The target is a Dabb family protein from Alphaproteobacteria.

Target sequence: MIRHIVFFTLKDPSEAPEIIGHLKRLGTIPGSTTFEVTQNHKADLFGNEIDIVVYGEFPNIDALHAYKKHPTYMDVTNTVRPRRELRFAADVEA

Starting minibinder: MSEFEKAVAAIIEMLEKTEDFEEALKFVSENARKFSRDEVITLFKIIAIAAIRRRRRRGGSDEDQ

All structures and binding outcomes here come from computation rather than measurement.

The first candidate combines Phe35Ala, Ser36Trp and Arg37Val, and computed binding drops sharply. In the starting binder, the backbone of loop residue Phe35 hydrogen-bonds to target Arg3, while Arg37 in helix 3 pairs with target Glu36 and rests against Tyr55. The variant cannot be placed reliably, so blaming the lost charge is only an inference. The starting design remains the template.

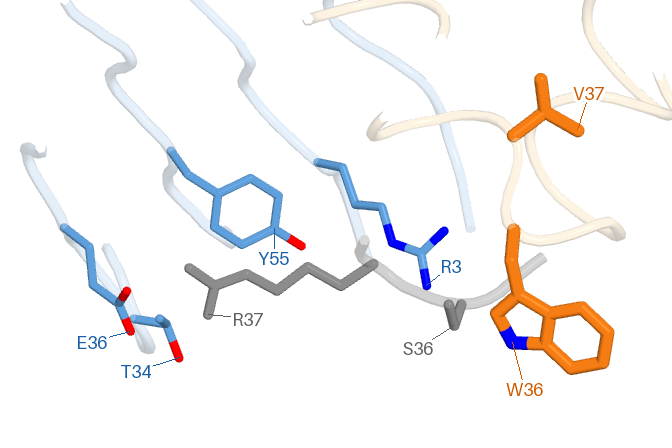
Arg37Val and Ser36Trp overlaid on the earlier pose near target Arg3, Glu36 and Tyr55, with old side chains gray, new ones orange and target residues blue. The close-ups each come from a single predicted structure, whose polar contacts are dashed; the text goes by what most predictions agree on, which may be fewer bonds.

Ser29Ala, Ser36Leu and Ala48Pro are predicted to weaken binding greatly. Pro48 keeps alanine's contacts with target Phe7 and Phe88 and adds Ile50, but binder Leu25 leaves target Phe88. Proline lacks the backbone hydrogen a helix needs, so distortion of helix 3 is a plausible cause.

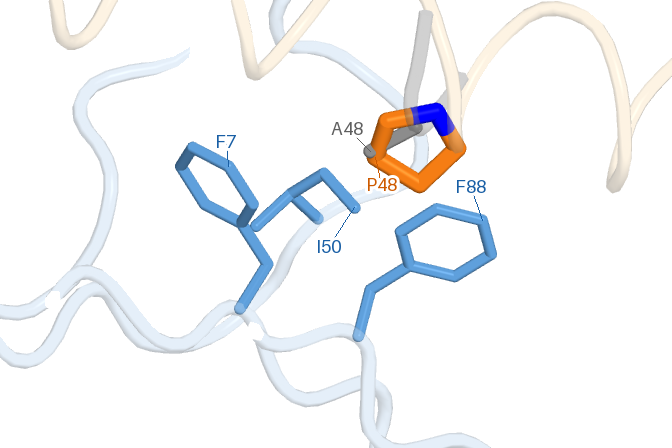
Ala48Pro beside target Phe7, Ile50 and Phe88.

With Ala32Phe, Phe44Leu and Arg55Lys, computed binding goes down. Position 32 in helix 2 trades target Arg3 and Val92 for Glu93 and Ala94. Leu44 stays on the hydrophobic strand surface but misses target Phe88, and Lys55 still meets target Leu86. No single edit can be blamed.

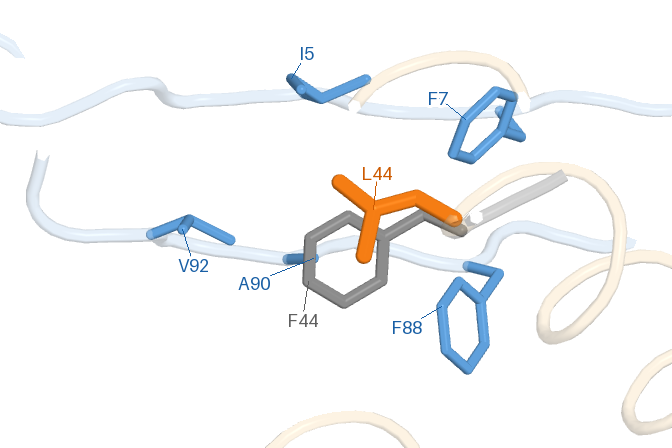
Phe44Leu with target Ile5, Phe7, Phe88, Ala90 and Val92.

Arg33Lys with Phe44Met is predicted to be neutral, so the template stays. Lys33 still touches target Ala94, and Met44 keeps target Ile5, Phe7 and Val92 while losing Phe88 and Ala90. A flexible hydrophobic side chain seems tolerable here, perhaps helped by new contacts elsewhere.

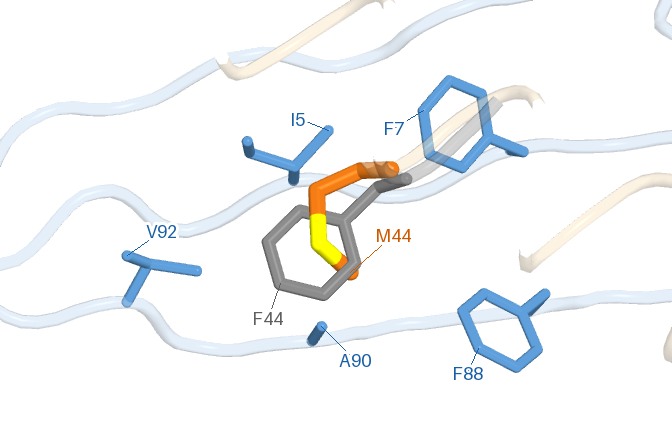
Phe44Met with target Ile5, Phe7, Phe88, Ala90 and Val92.

The candidate carrying Arg37Glu and Ile49Met is predicted to bind far more weakly. The salt bridge to target Glu36 gives way to a negative charge close to both Glu36 and Glu57, making repulsion a likely contributor. Position 49 also shifts from target Leu45 and Asn48 toward Gly47 and Glu49.

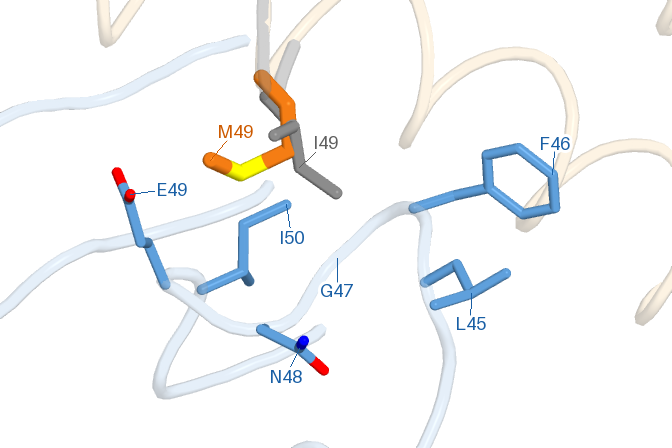
Ile49Met beside the target loop from Leu45 to Ile50.

Val40Thr and Lys45His, both in helix 3, are predicted to strengthen binding. Thr40 settles against target Arg3, which valine only grazed, and its hydroxyl may suit that charged neighbor. His45 keeps target Phe7 and Ile50, though lysine's links to Asn40, Asp44 and Leu45 go. Elsewhere, binder Arg55 gains a hydrogen bond to the target Arg87 backbone, and binder Asp62 a salt bridge to target Arg84. Either edit could be responsible, and both enter the template.

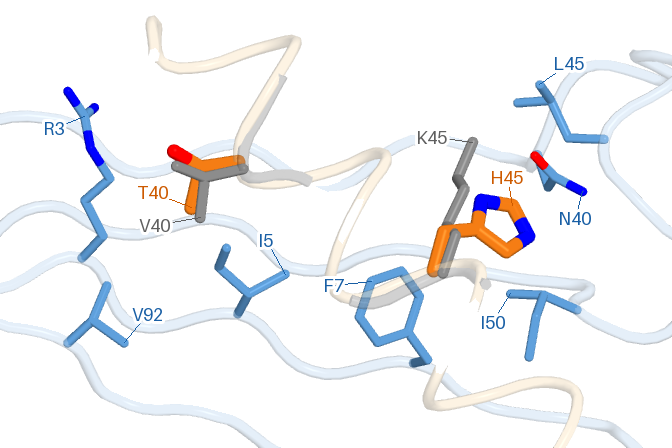
Lys45His and Val40Thr with target Arg3, Phe7, Asn40 and Ile50.

Computed binding falls steeply with Thr40Val, Arg55Tyr and Gly60Glu. Restoring valine loosens the contact with target Arg3, Tyr55 keeps target Leu86 but loses the bond to Arg87, and Glu60 finds no lasting partner. The binder's Asp62 salt bridge also disappears, so several losses may add up.

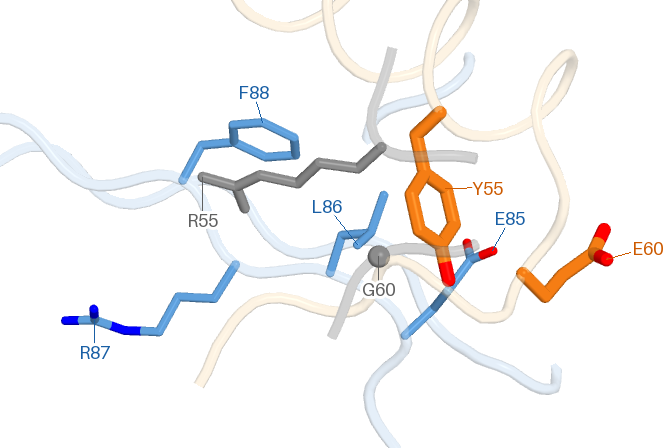
Arg55Tyr and Gly60Glu near target Leu86 and Arg87.

Ser29Asp and Ile52Val leave computed binding about level and are not kept. Asp29 meets target Val92, while the smaller Val52 still covers target Thr9 and Leu86 and adds Glu49. The binder's Arg55 hydrogen bond and Asp62 salt bridge both vanish, which suggests neither is essential.

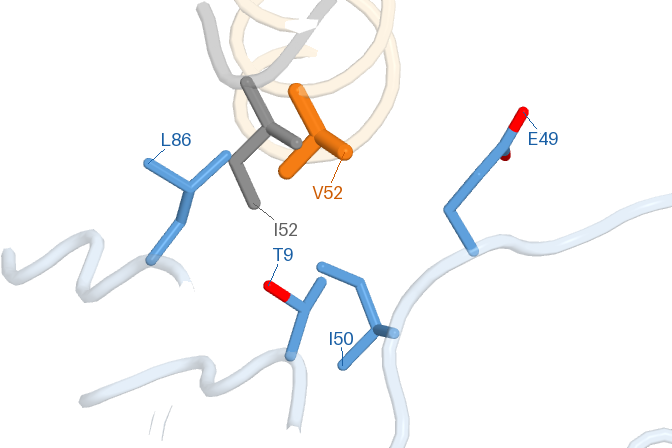
Ile52Val with target Thr9, Glu49 and Leu86.

Together, Phe44Tyr, Arg55Gln and Arg56Glu are predicted to be deleterious. Tyr44 keeps the same neighbors, but Gln55 hardly reaches target Leu86. Position 56 gives up its salt bridge to target Glu85 and puts a negative charge beside target Glu49, probably a poor match for this acidic region.

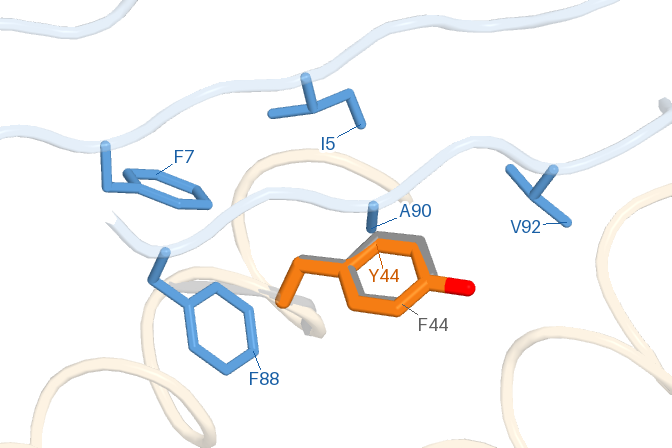
Phe44Tyr with target Ile5, Phe7, Ala90 and Val92.

A candidate with Ser36Asp, Arg53Phe and Asp62Glu is predicted to bind more weakly. Binder Arg53 pairs with target Glu49 and hydrogen-bonds to the Phe46 backbone; phenylalanine can do neither and simply leans on target Gly47. Glu62 also loses hold of target Arg84, Leu86 and Arg87, while Asp36 stays peripheral.

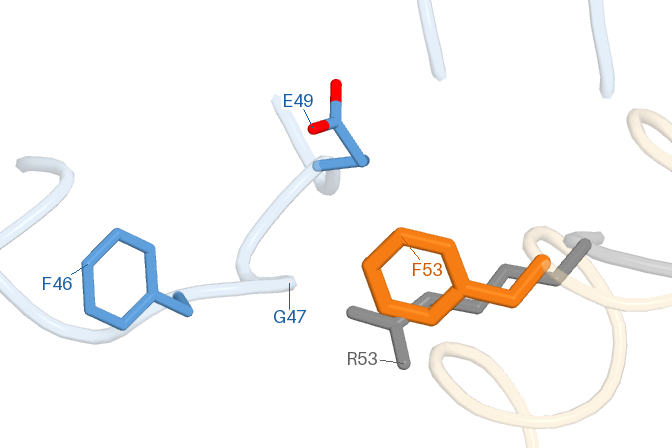
Arg53Phe beside target Phe46, Gly47 and Glu49.

Arg37Met, Ile46Trp and Ile52Trp send computed binding far down. No dependable bound structure emerges, so contacts cannot explain the result. Methionine cannot replace the salt bridge to target Glu36, and tryptophans may be too bulky where the isoleucines met target Phe46, Thr9 and Leu86.

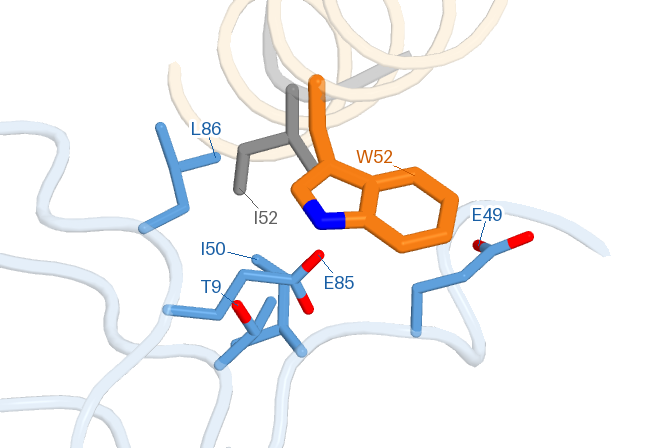
Ile52Trp with target Thr9, Glu49 and Leu86.

Arg53Ile plus Asp64Ser is predicted to weaken binding. Neither new side chain holds a stable contact. Binder Asp64 only brushed the target anyway, so the likelier cost is losing arginine's polar interactions with the target loop around Glu49.

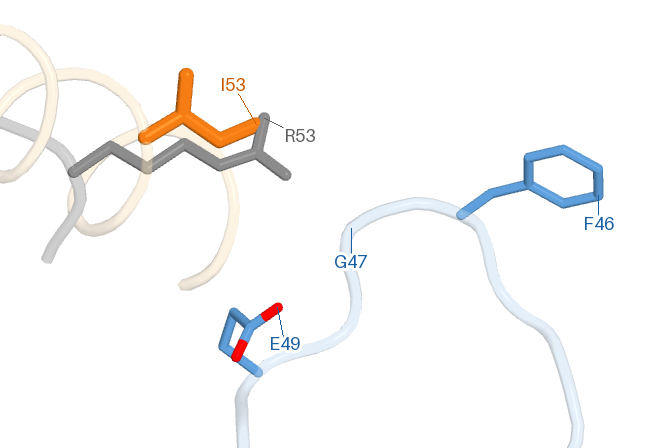
Arg53Ile beside target Phe46, Gly47 and Glu49.

With Ile47Met and Arg53Lys, computed binding declines. Met47 preserves the contact with target Phe88, but Lys53 fails to engage the target loop despite its positive charge. Arginine's longer reach and broader hydrogen-bonding group may be what matters.

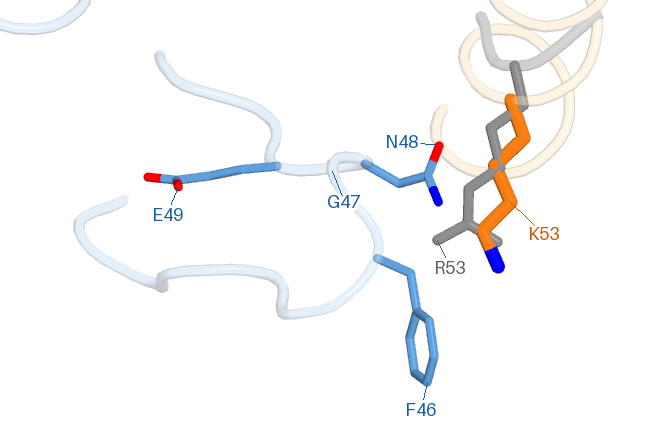
Arg53Lys beside the target loop from Phe46 to Glu49.

Phe44Ile, Arg56Leu and Gln65Arg are predicted to be deleterious. Ile44 touches the same target residues as phenylalanine. Leu56 exchanges target Glu49 and the Glu85 salt bridge for Leu86, and Arg65 loses target Thr77 and the backbone hydrogen bond with Arg87. These polar losses offer a plausible explanation.

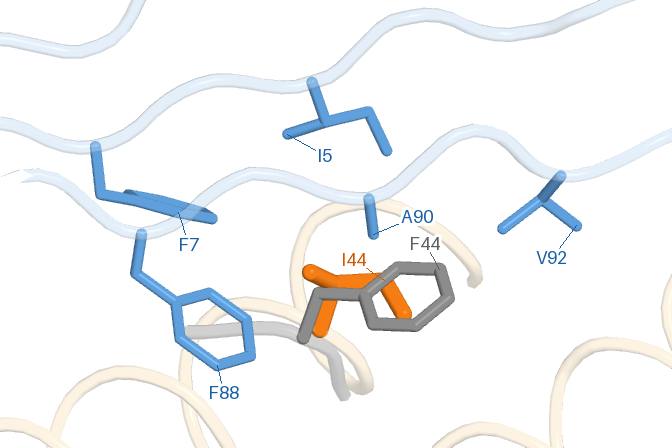
Phe44Ile with target Ile5, Phe7, Ala90 and Val92.

The Ile47Gln and Arg55Lys candidate is predicted to bind much more weakly. Target Phe88 loses both binder position 47 and Leu25, although binder Ile52 now reaches it, and Lys55 lacks the bond to target Arg87. Polar glutamine probably suits that aromatic ring poorly, but its effect is not isolated.

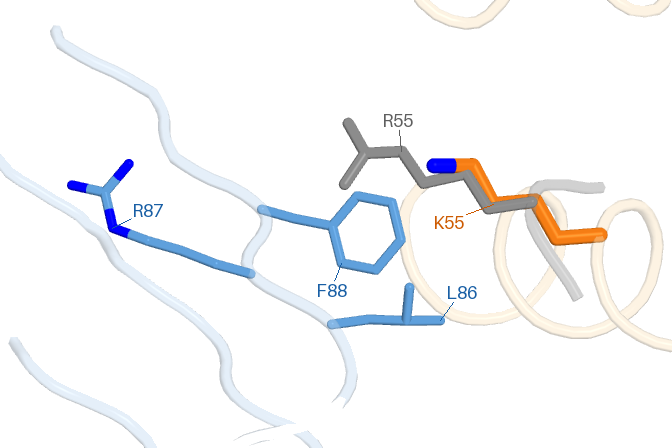
Arg55Lys with target Leu86, Arg87 and Phe88.

With Ala51Asn, Asp64Ser and Gln65Asn, computed binding goes up. Asn51 stays against target Phe88, and the contact changes lie mainly in the binder's tail. Ser64 makes backbone hydrogen bonds with target Arg81 and Arg84. Asn65 keeps target Thr77, lies against Arg87, and hydrogen-bonds to Tyr73 and, through the backbone, Arg84. Better tail anchoring may explain the gain, though Asp64Ser made no such bonds alongside Arg53Ile. All three edits join the template.

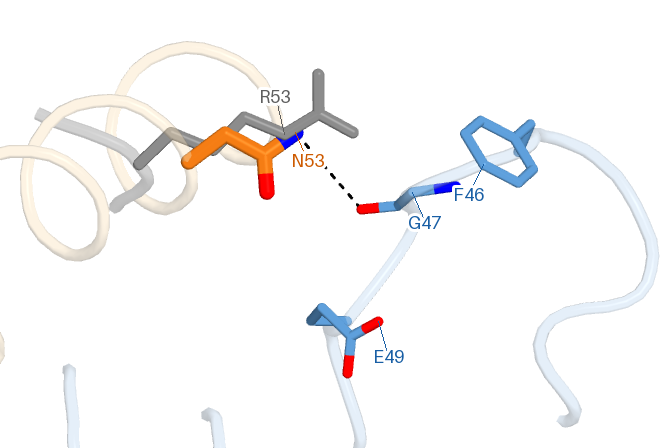
Arg53Asn beside target Phe46, Gly47 and Glu49.

For the separate candidate carrying Arg53Asn and Asp64Asn, made just before those three edits and compared with the Val40Thr and Lys45His template, computed binding goes down. Short Asn53 only skims target Gly47 and Glu49, and Asn64 has no stable partner, so neither is carried forward.

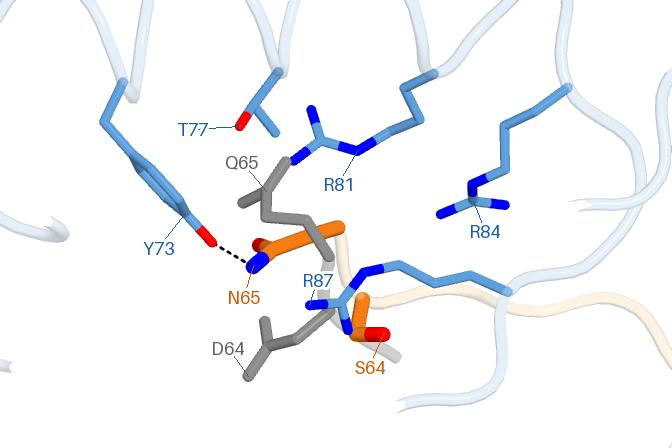
Gln65Asn and Asp64Ser with target Tyr73, Thr77, Arg81, Arg84 and Arg87.

The best design overall carries Val40Thr, Lys45His, Ala51Asn, Asp64Ser and Gln65Asn, and is predicted to bind far more tightly than the start, with a confidently modelled interface.

Its sequence: MSEFEKAVAAIIEMLEKTEDFEEALKFVSENARKFSRDETITLFHIIAIANIRRRRRRGGSDESN

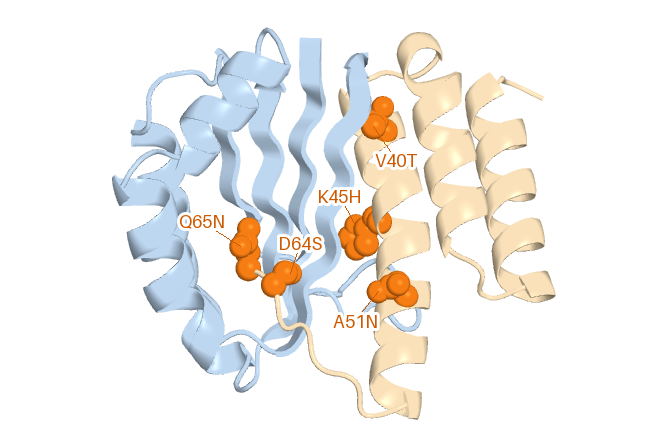
The whole complex, with the target pale blue, the binder pale orange and side chains that differ from the start as orange spheres.

The predictions favor an unbroken helix 3 laying hydrophobic side chains across the target's strands: binder Phe44 over target Ile5, Phe7, Ala90 and Val92, binder Ile47 and Ala48 at target Phe88, and a modest aliphatic residue at position 52 by target Thr9 and Leu86. Around this core they favor arginines at binder positions 37, 53 and 56, facing target Glu36, Glu49 and Glu85, and another at 55 beside target Leu86. Binder Thr40 and His45 are favored as a pair, and Asn51, Ser64 and Asn65 as a group. Although the edits were never tried singly, the predictions argue against acidic residues at 37 or 56, replacing Arg53, proline at 48, a polar residue at 47, and tryptophans at 46 and 52.